# Changing a minibinder against the phage tail tube protein GTA-gp10

The target is the phage tail tube protein GTA-gp10 from Sphingopyxis.

Target sequence: MTNATTPSVKIVDIGGTAHTLKFNFGMARLAEQELGVSLMSAFRENSAAMNTISAVWWAALQANHPMSREAADELIDAAGLEQVTTWLVEGLGQYFGGGKASPEGAPGNAPKTGQTHP

Starting binder sequence: NELKELSEEAKAIAKEFEENQDPSSLRKLFKKAQKLLKKVKKYFKKKDDDDEDDEEKKRLRSLIQRLAMLMMRIIAFMANN

The two are predicted to dock like this:
């Protein structure tokens, strides 16, 4: 009945230094807490795309690289906004959509038997 | 040229998203967008060695960003429904 999610980890290189992004419930909750709205609402609203990217990026870093929003934004400058955005979409797509070709976060009201869980 | 073709594919995906709200179609659309994003990133990497880097690379960076944002919107829609 609930939407299934699949925690994921993505290791990225910024300026020669490896950073670990973690996409899980804790990251999603932290991002929503920081934004004050649900992630679904934040991504639907194009006018706040930069703040949404910044907050999700910061949240994805916290499990392995605790730092301020400002420090995380400096990493965005170093890696490039379009690169950070693609890394985030890859991680979020896996988290909400599942690791295989069967996205678990796409719920329609059609139940499916035999789904693979992480 | 290749950039124009990639841009038109991205526009087609965006249009299909706006017109179709069927979950099955959106899952296929997301995968189409993923494949396109991989093509654009691969092409961007190839163009890194060209003399016309500044303008075409700027446009490719913009295309990557727009496509990634579109994919995040599709994810959010699927997660909400």
């Amino acid at each position: 009945m609930t939407n299934a999610t699949t925690p994921s980890v993505k290791i990225v290189d910024i300026g020669g230094t490896a950073h670990t992004l973690k996409f899980n419930f804790g990251m999603a909750r932290l991002a929503e807490q920081e934004l004050g709205v649900s992630l679904m609402s934040a991504f639907r609203e194009n006018s706040a795309a930069m703040n949404t990217i910044s907050a999700v990026w910061w949240a994805a870093l916290q499990a392995n690289h605790p730092m301020s929003r400002e420090a995380a934004d400096e990493l965005i400058d170093a890696a490039g906004l379009e690169q950070v955005t693609t890394w985030l979409v890859e991680g979020l797509g896996q988290y909400f959509g599942g690791g295989k070709a069967s996205p678990e976060g796409a719920p329609g009201n059609a139940p499916k038997t035999g789904q693979t869980h992480p | 040229n290749e950039l124009k073709e990639l841009s038109e594919e991205a526009k087609a995906i965006a249009k299909e998203f706006e017109e179709n709200q069927d979950p099955s179609s959106l899952r296929k659309l997301f995968k189409k967008a993923q494949k396109l994003l991989k093509k654009v990133k691969k092409y961007f990497k190839k163009k890194d060695d060209d003399d016309e880097d500044d303008e075409e690379k700027k446009r490719l960076r913009s295309l990557i960003q727009r496509l990634a944002m579109l994919m995040m919107r599709i994810i959010a829609f699927m997660a909400n429904n």

All structures and binding effects here are computed, not measured, and may be mistaken.

## 1. Arg61Gln + Met78Leu

Q: Imagine a candidate that differs from the starting binder only by Arg61Gln + Met78Leu. How would its affinity compare?

A: Predicted affinity is roughly unchanged. These changes remove a positive charge and a flexible, sulfur-bearing side chain from the binder's third helix. Neither version settles into a reliable position on the target, so there are no contacts to compare. The starting design remains the running best.

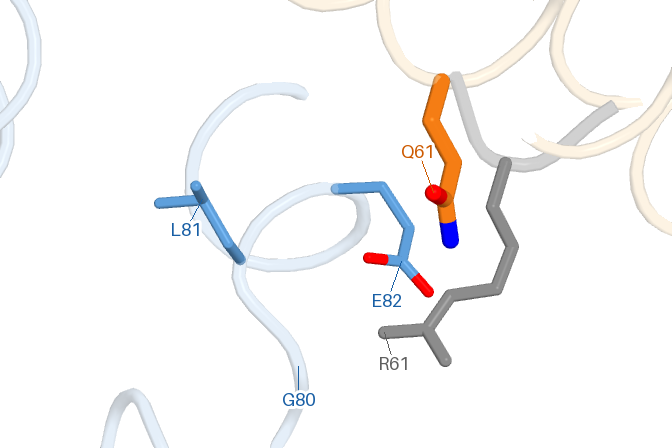
Binder change Arg61Gln with target Gly80, Leu81 and Glu82; in close-ups, the old side chain is gray, the new one orange and target residues blue. Here and below, any dashes link polar atoms that lie close in one sampled model; the discussion ignores those that don't recur across predictions.

## 2. Met72Leu

Q: What is the expected binding outcome of Met72Leu?

A: Probably much better binding. The binder now has a well-defined placement, with Leu72 on its third helix resting against target Phe43, Leu88, Val89 and Leu92. Leucine is branched and less flexible than methionine, which may let it fit this hydrophobic patch at a smaller cost in lost motion. This candidate becomes the running best.

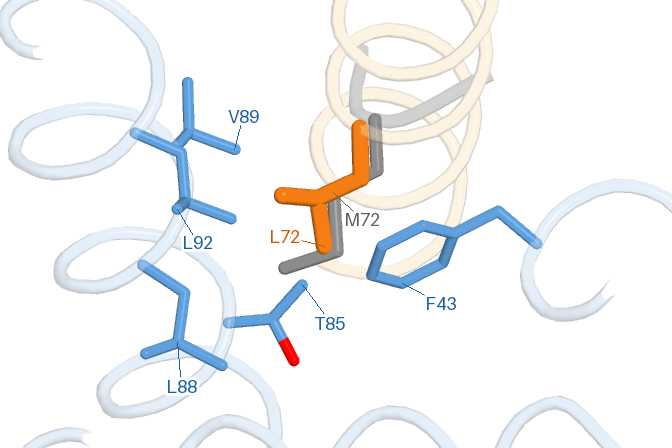
Binder change Met72Leu with target Phe43, Leu88, Val89 and Leu92.

## 3. Arg73His

Q: For Arg73His, in which direction does binding move, if at all?

A: Sharply downward, by prediction. Binder Arg73, on the third helix, lies against target Phe43; with histidine there, the binder can no longer be placed reliably. The short ring may lack the reach of arginine's long chain. Arg73 stays.

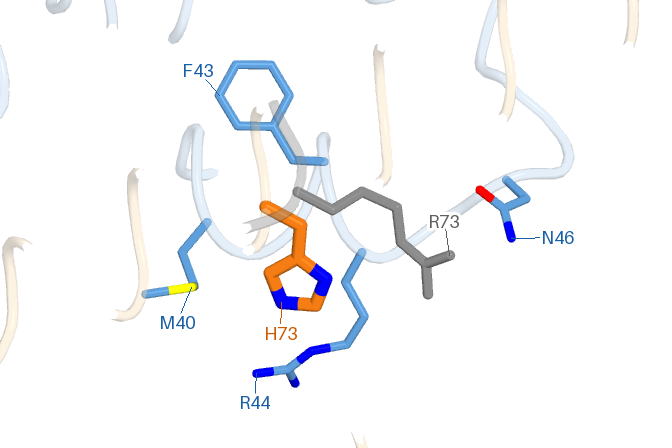
Binder change Arg73His with target Met40, Phe43, Arg44 and Asn46.

## 4. Lys28Arg

Q: Does the Lys28Arg candidate bind more tightly or more loosely than the running best?

A: More tightly, as modelled. Neither lysine nor arginine at this second-helix position keeps a steady contact with the target. Elsewhere, binder Arg73 gains a hydrogen bond to the backbone of target Arg44. That bond may help, though the contacts do not explain how the change brings it about. Lys28Arg is carried forward.

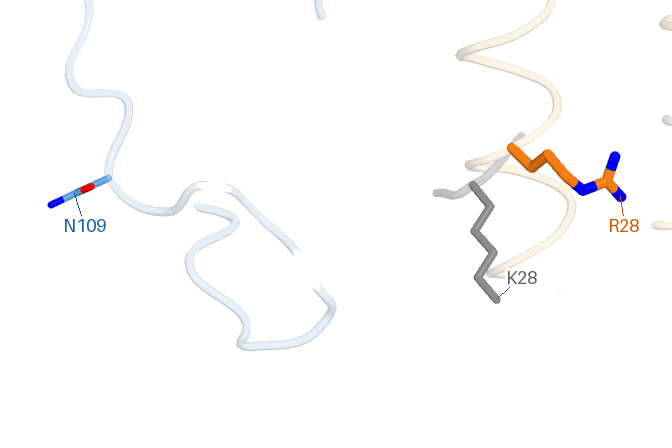
Binder change Lys28Arg with target Asn109.

## 5. Gln34Glu + Ala76Gly

Q: Does Gln34Glu + Ala76Gly hold onto the target as well as the running best?

A: Yes, about as well in the prediction. Binder position 34, on the second helix, has no lasting target contact either way. On the third helix, Gly76 trades alanine's contact with target Met40 for a backbone hydrogen bond to target Arg44. The binder shifts: its Lys41 gains a salt bridge with target Glu90, while its Ala79 leaves target Phe96. Gains and losses may cancel, and neither change is kept.

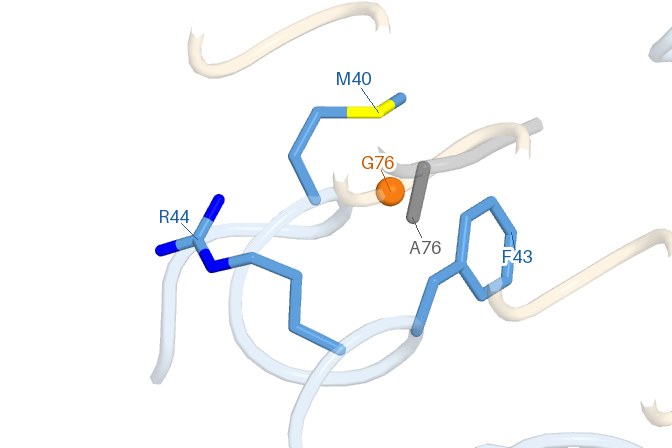
Binder change Ala76Gly with target Met40, Phe43 and Arg44.

## 6. Arg73Tyr

Q: Suppose the only change is Arg73Tyr. How would affinity compare?

A: Computed affinity is far lower. Tyrosine lies against target Met40, Phe43 and Arg44, but arginine's hydrogen bond to the Arg44 backbone is gone. The binder shifts, its Phe77 losing target Arg44 and its Ala79 losing target Met40. Together with the histidine result, this suggests that a ring substitutes poorly for a long, flexible, positively charged side chain here. Arg73 stays.

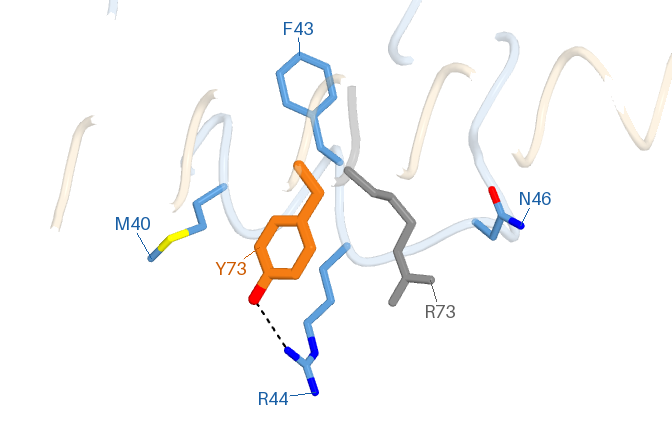
Binder change Arg73Tyr with target Met40, Phe43, Arg44 and Asn46.

## 7. Gln65Tyr + Ala68Leu

Q: What should we expect from Gln65Tyr + Ala68Leu?

A: Probably much weaker binding. On the third helix, binder Gln65 touches target Leu81, Glu82 and Thr85 and hydrogen-bonds to Thr85; tyrosine keeps none of this. Binder Leu68 extends alanine's contact with target Thr85 to Thr86 and Val89. The binder moves, gaining contacts through its second helix but losing its Arg73 hydrogen bond. Added bulk may unseat the third helix, though neither change can be blamed alone. Both are dropped.

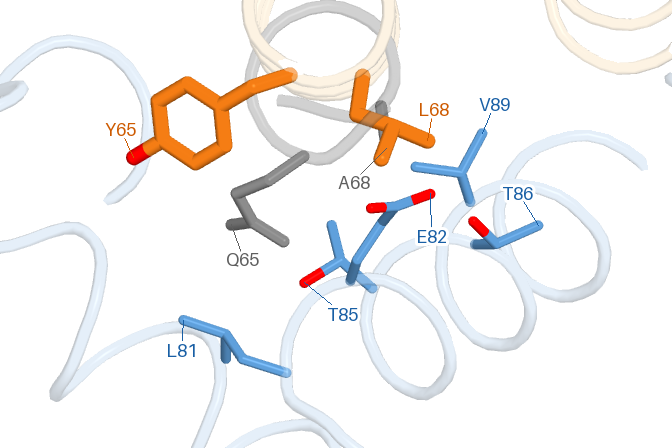
Binder changes Gln65Tyr + Ala68Leu with target Leu81, Glu82, Thr85, Thr86 and Val89.

## 8. Phe30Met

Q: Which way, if any, does Phe30Met move binding?

A: Predicted binding falls steeply. Binder Phe30 reaches from the second helix to target Val89, which methionine only grazes. Binder Arg73 also loses its hydrogen bond to target Arg44 and its contact with Asn46, although binder Asn80 gains target Met40. The broad, rigid ring may brace the interface in a way methionine cannot. Phe30 stays.

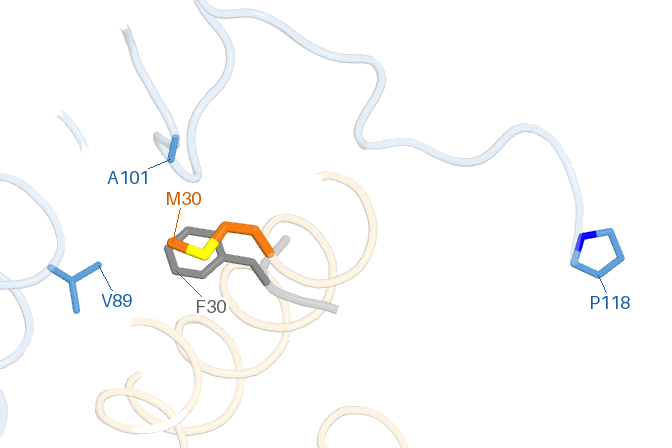
Binder change Phe30Met with target Val89, Ala101 and Pro118.

## 9. Gln34Glu + Phe77Tyr

Q: Is binding tighter or looser with Gln34Glu + Phe77Tyr?

A: Neither; modelled binding is about the same. Binder position 34 again makes no steady contact, and Tyr77, late in the third helix, leans on target Arg44 just as phenylalanine does. Keeping the ring appears to preserve that contact. Neither change is adopted.

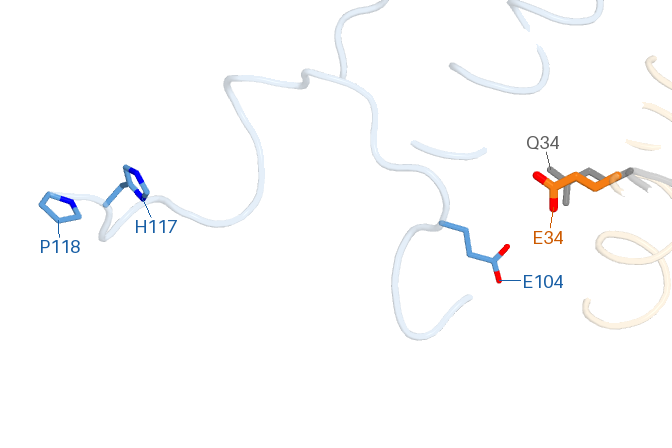
Binder change Gln34Glu with target Glu104, His117 and Pro118.

## 10. Phe77Gln

Q: Does Phe77Gln hold the target as well as the running best does?

A: No, it is predicted to hold less well. Glutamine only brushes target Arg44, and binder Arg73 loses its hydrogen bond to that residue's backbone. An aromatic face is a good partner for arginine's flat, charged end, and a small amide probably offers less. Phe77 stays.

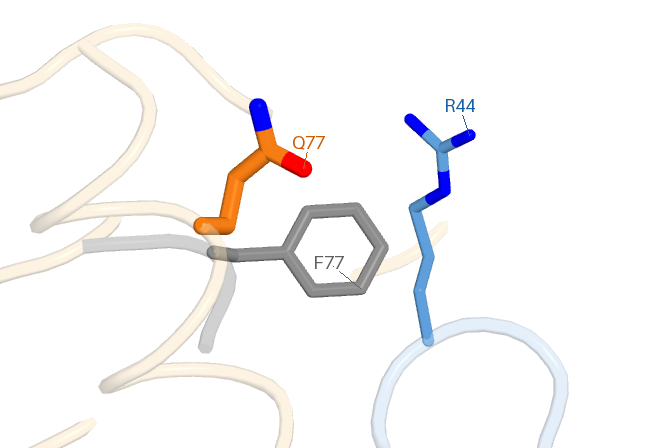
Binder change Phe77Gln with target Arg44.

## 11. Met69Ile + Asn80Gly

Q: Picture the running best with Met69Ile + Asn80Gly. How would its affinity compare?

A: Predicted affinity is higher. On the third helix, binder Met69 touches target Ala49, Ile53 and Thr85, whereas Ile69 meets the target loop at Ser47 and Ala48. Binder position 80, near the chain's end, only skims target Arg44 before and after. The binder shifts, its Ala76 gaining target Arg44 and its Arg73 leaving target Asn46. Compact isoleucine may suit the loop, or glycine may relax the helix end; their effects cannot be separated. Both are carried forward.

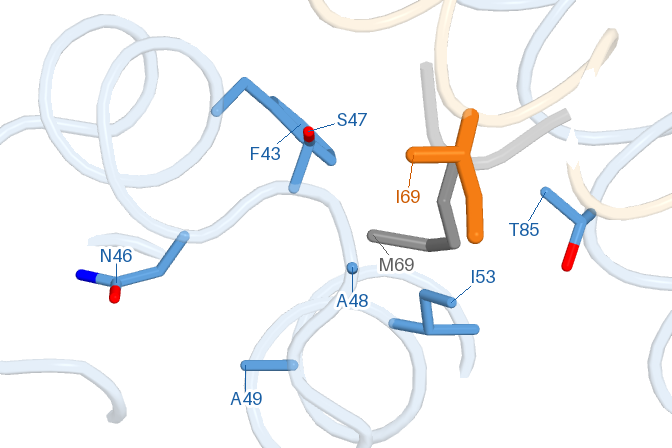
Binder change Met69Ile with target Ser47, Ala48, Ala49, Ile53 and Thr85.

## 12. Phe77Tyr

Q: What is the expected outcome of Phe77Tyr on its own?

A: Probably unchanged binding. Either ring rests on target Arg44. Binder Ala79 gains a backbone hydrogen bond to target Asn3, but neither that nor the added hydroxyl brings a clear benefit. The running best keeps Phe77.

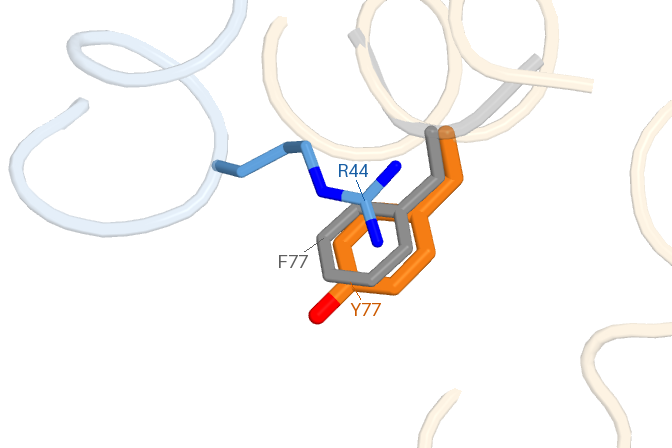
Binder change Phe77Tyr with target Arg44.

## 13. Met71Arg + Phe77Trp

Q: In which direction, if any, does Met71Arg + Phe77Trp take binding?

A: Far downward in the prediction. In the running best, third-helix Met71 contacts target Val89 and binder Phe77 contacts target Arg44; this candidate finds no dependable placement. A charge beside hydrophobic valine could be costly, and so could tryptophan's larger ring. Both changes are discarded.

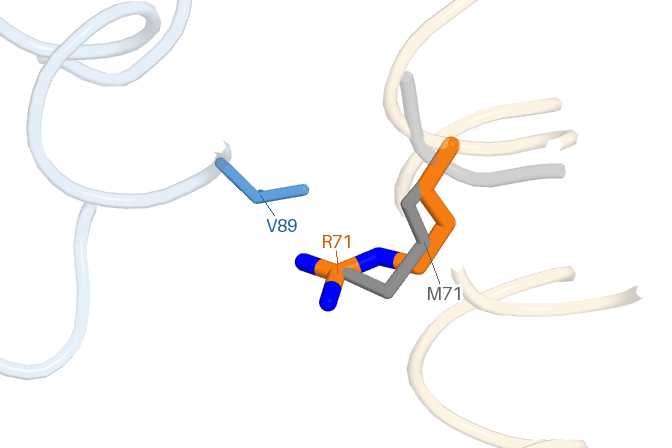
Binder change Met71Arg with target Val89.

## 14. Ile69Gln

Q: Would Ile69Gln bind more tightly or more loosely?

A: Much more loosely, as computed. Glutamine still touches target Ser47 and Ala48 and even adds a backbone hydrogen bond to Ser47, so the contacts do not explain the drop. One possibility is that removing water from its polar amide costs more than the interface repays. Ile69 stays.

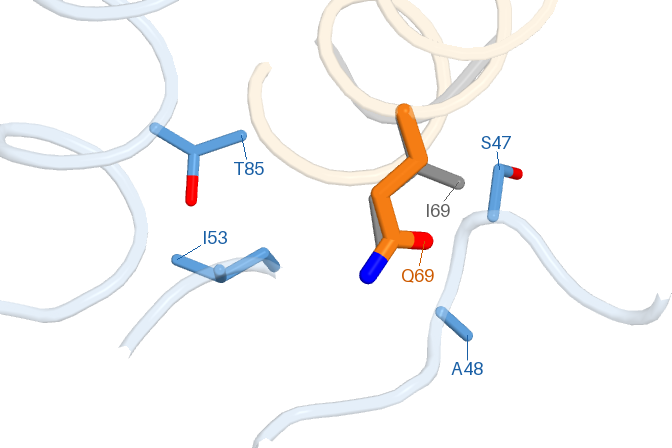
Binder change Ile69Gln with target Ser47, Ala48, Ile53 and Thr85.

## 15. Gln65Leu + Ala79Tyr

Q: With Gln65Leu + Ala79Tyr, does the binder hold on as well as before?

A: Yes, it is expected to hold about as well. Binder Leu65 keeps the contacts with target Leu81, Glu82 and Thr85, without the hydrogen bond. Binder Tyr79 keeps target Phe96 and exchanges Met40 for Gly97. Meanwhile, binder Ile69 loses target Ser47 and binder Ile75 loses target Phe96. The hydrogen bond seems dispensable, at least in this pairing. Neither change is kept.

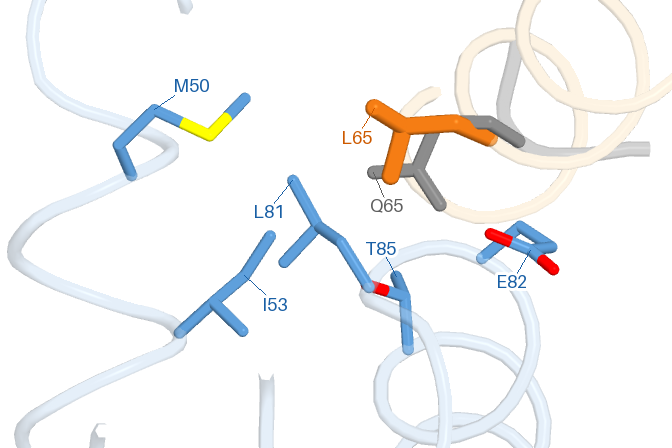
Binder change Gln65Leu with target Leu81, Glu82 and Thr85.

## 16. Arg27Lys + Ile69Gln

Q: Imagine changing only Arg27Lys + Ile69Gln. How would affinity compare?

A: Modelled affinity is lower. Binder position 27, on the second helix, has no steady target contact with either side chain. The binder shifts, and its Gln69 only grazes target Ala48, Ile53 and Thr85, in place of isoleucine's firmer contact with the loop. New contacts, including binder Lys41 against target Thr86, apparently do not compensate. Glutamine is the likelier cause, given its result alone. Both changes are dropped.

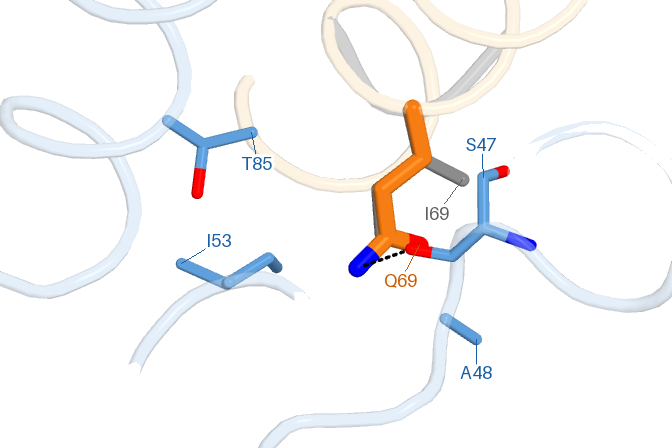
Binder change Ile69Gln with target Ser47, Ala48, Ile53 and Thr85.

## 17. Gln65Lys + Ala76Tyr

Q: What outcome is expected for Gln65Lys + Ala76Tyr?

A: Probably greatly diminished binding, with no reliable placement. In the running best, Ala76 sits against target Met40, Phe43 and Arg44, where tyrosine may not fit. Lysine also replaces binder Gln65 beside target Leu81, Glu82 and Thr85. Either change could be responsible, and neither is retained.

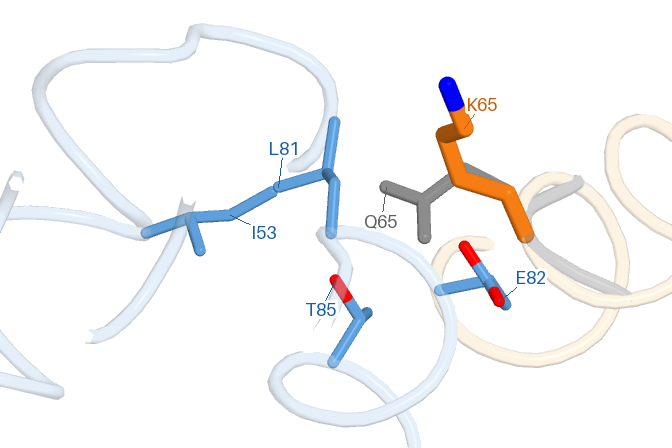
Binder change Gln65Lys, laid onto the running best's pose, with target Ile53, Leu81, Glu82 and Thr85.

## 18. Met71Phe + Leu72Met

Q: Which way does binding go, if it moves, with Met71Phe + Leu72Met?

A: Steeply downward, by prediction. Binder Met71 and Leu72 both touch target Val89, with the leucine also reaching target Phe43; after the changes, the binder's position is uncertain. Undoing the helpful Met72Leu is a plausible cause, though a rigid ring next door may contribute. Both are rejected.

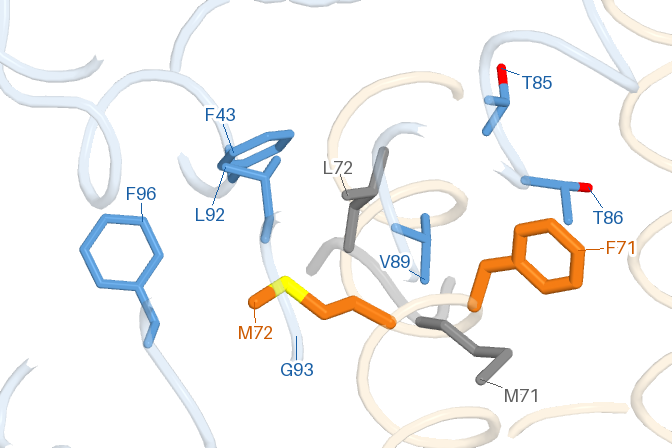
Binder changes Met71Phe + Leu72Met with target Phe43, Val89, Leu92 and Phe96.

## 19. Arg27Lys

Q: Does Arg27Lys alone bind more tightly or more loosely?

A: Neither; predicted binding is about the same. The change preserves a positive charge at a position with no lasting target contact, which probably explains why it matters so little. The running best keeps Arg27.

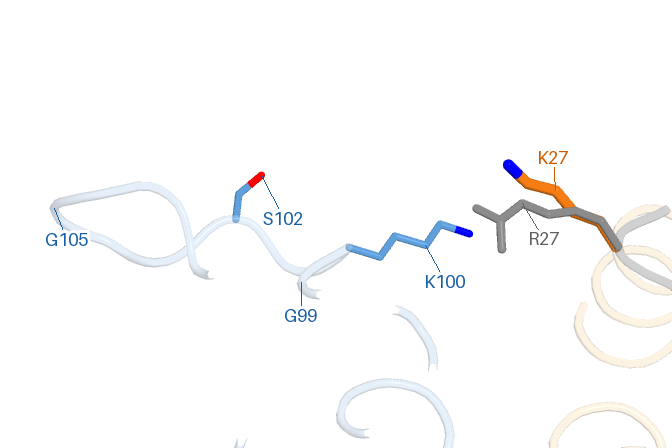
Binder change Arg27Lys with target Gly99, Lys100, Ser102 and Gly105.

## What this target wants from a binder

The best design overall carries Lys28Arg + Met69Ile + Met72Leu + Asn80Gly. It has a confidently modelled interface and is predicted to bind far better than the start.

Final sequence: NELKELSEEAKAIAKEFEENQDPSSLRRLFKKAQKLLKKVKKYFKKKDDDDEDDEEKKRLRSLIQRLAILMLRIIAFMAGN

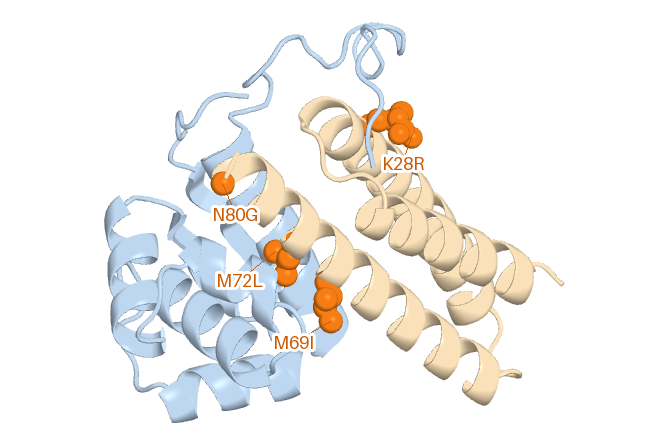
The whole final complex, with the target pale blue, the binder pale orange and side chains that differ from the start as orange spheres.

The predictions favor a helix laid across the target's hydrophobic surface around Phe43, Val89 and Phe96. Leucine at binder position 72 gives the clearest gain. Binder Met71 and Ile75 join it around target Val89, as does the ring of binder Phe30 from the neighboring helix.

Around that center, they favor arginine at binder position 73 to reach the backbone of target Arg44, phenylalanine or tyrosine at binder 77 to rest on the same residue, and isoleucine over glutamine at binder 69, beside target Ser47 and Ala48. Binder Gln65 covers target Leu81, Glu82 and Thr85, and leucine is tolerated there in one pairing. Binder Arg28 is also favored, despite having no steady contact.

The predictions argue against histidine or tyrosine at binder position 73, methionine at 30, and glutamine at 69 or 77. More tentatively, since the evidence comes from paired changes, they favor keeping binder positions 68 and 76 small, and avoiding tyrosine or lysine at 65 and arginine or phenylalanine at 71.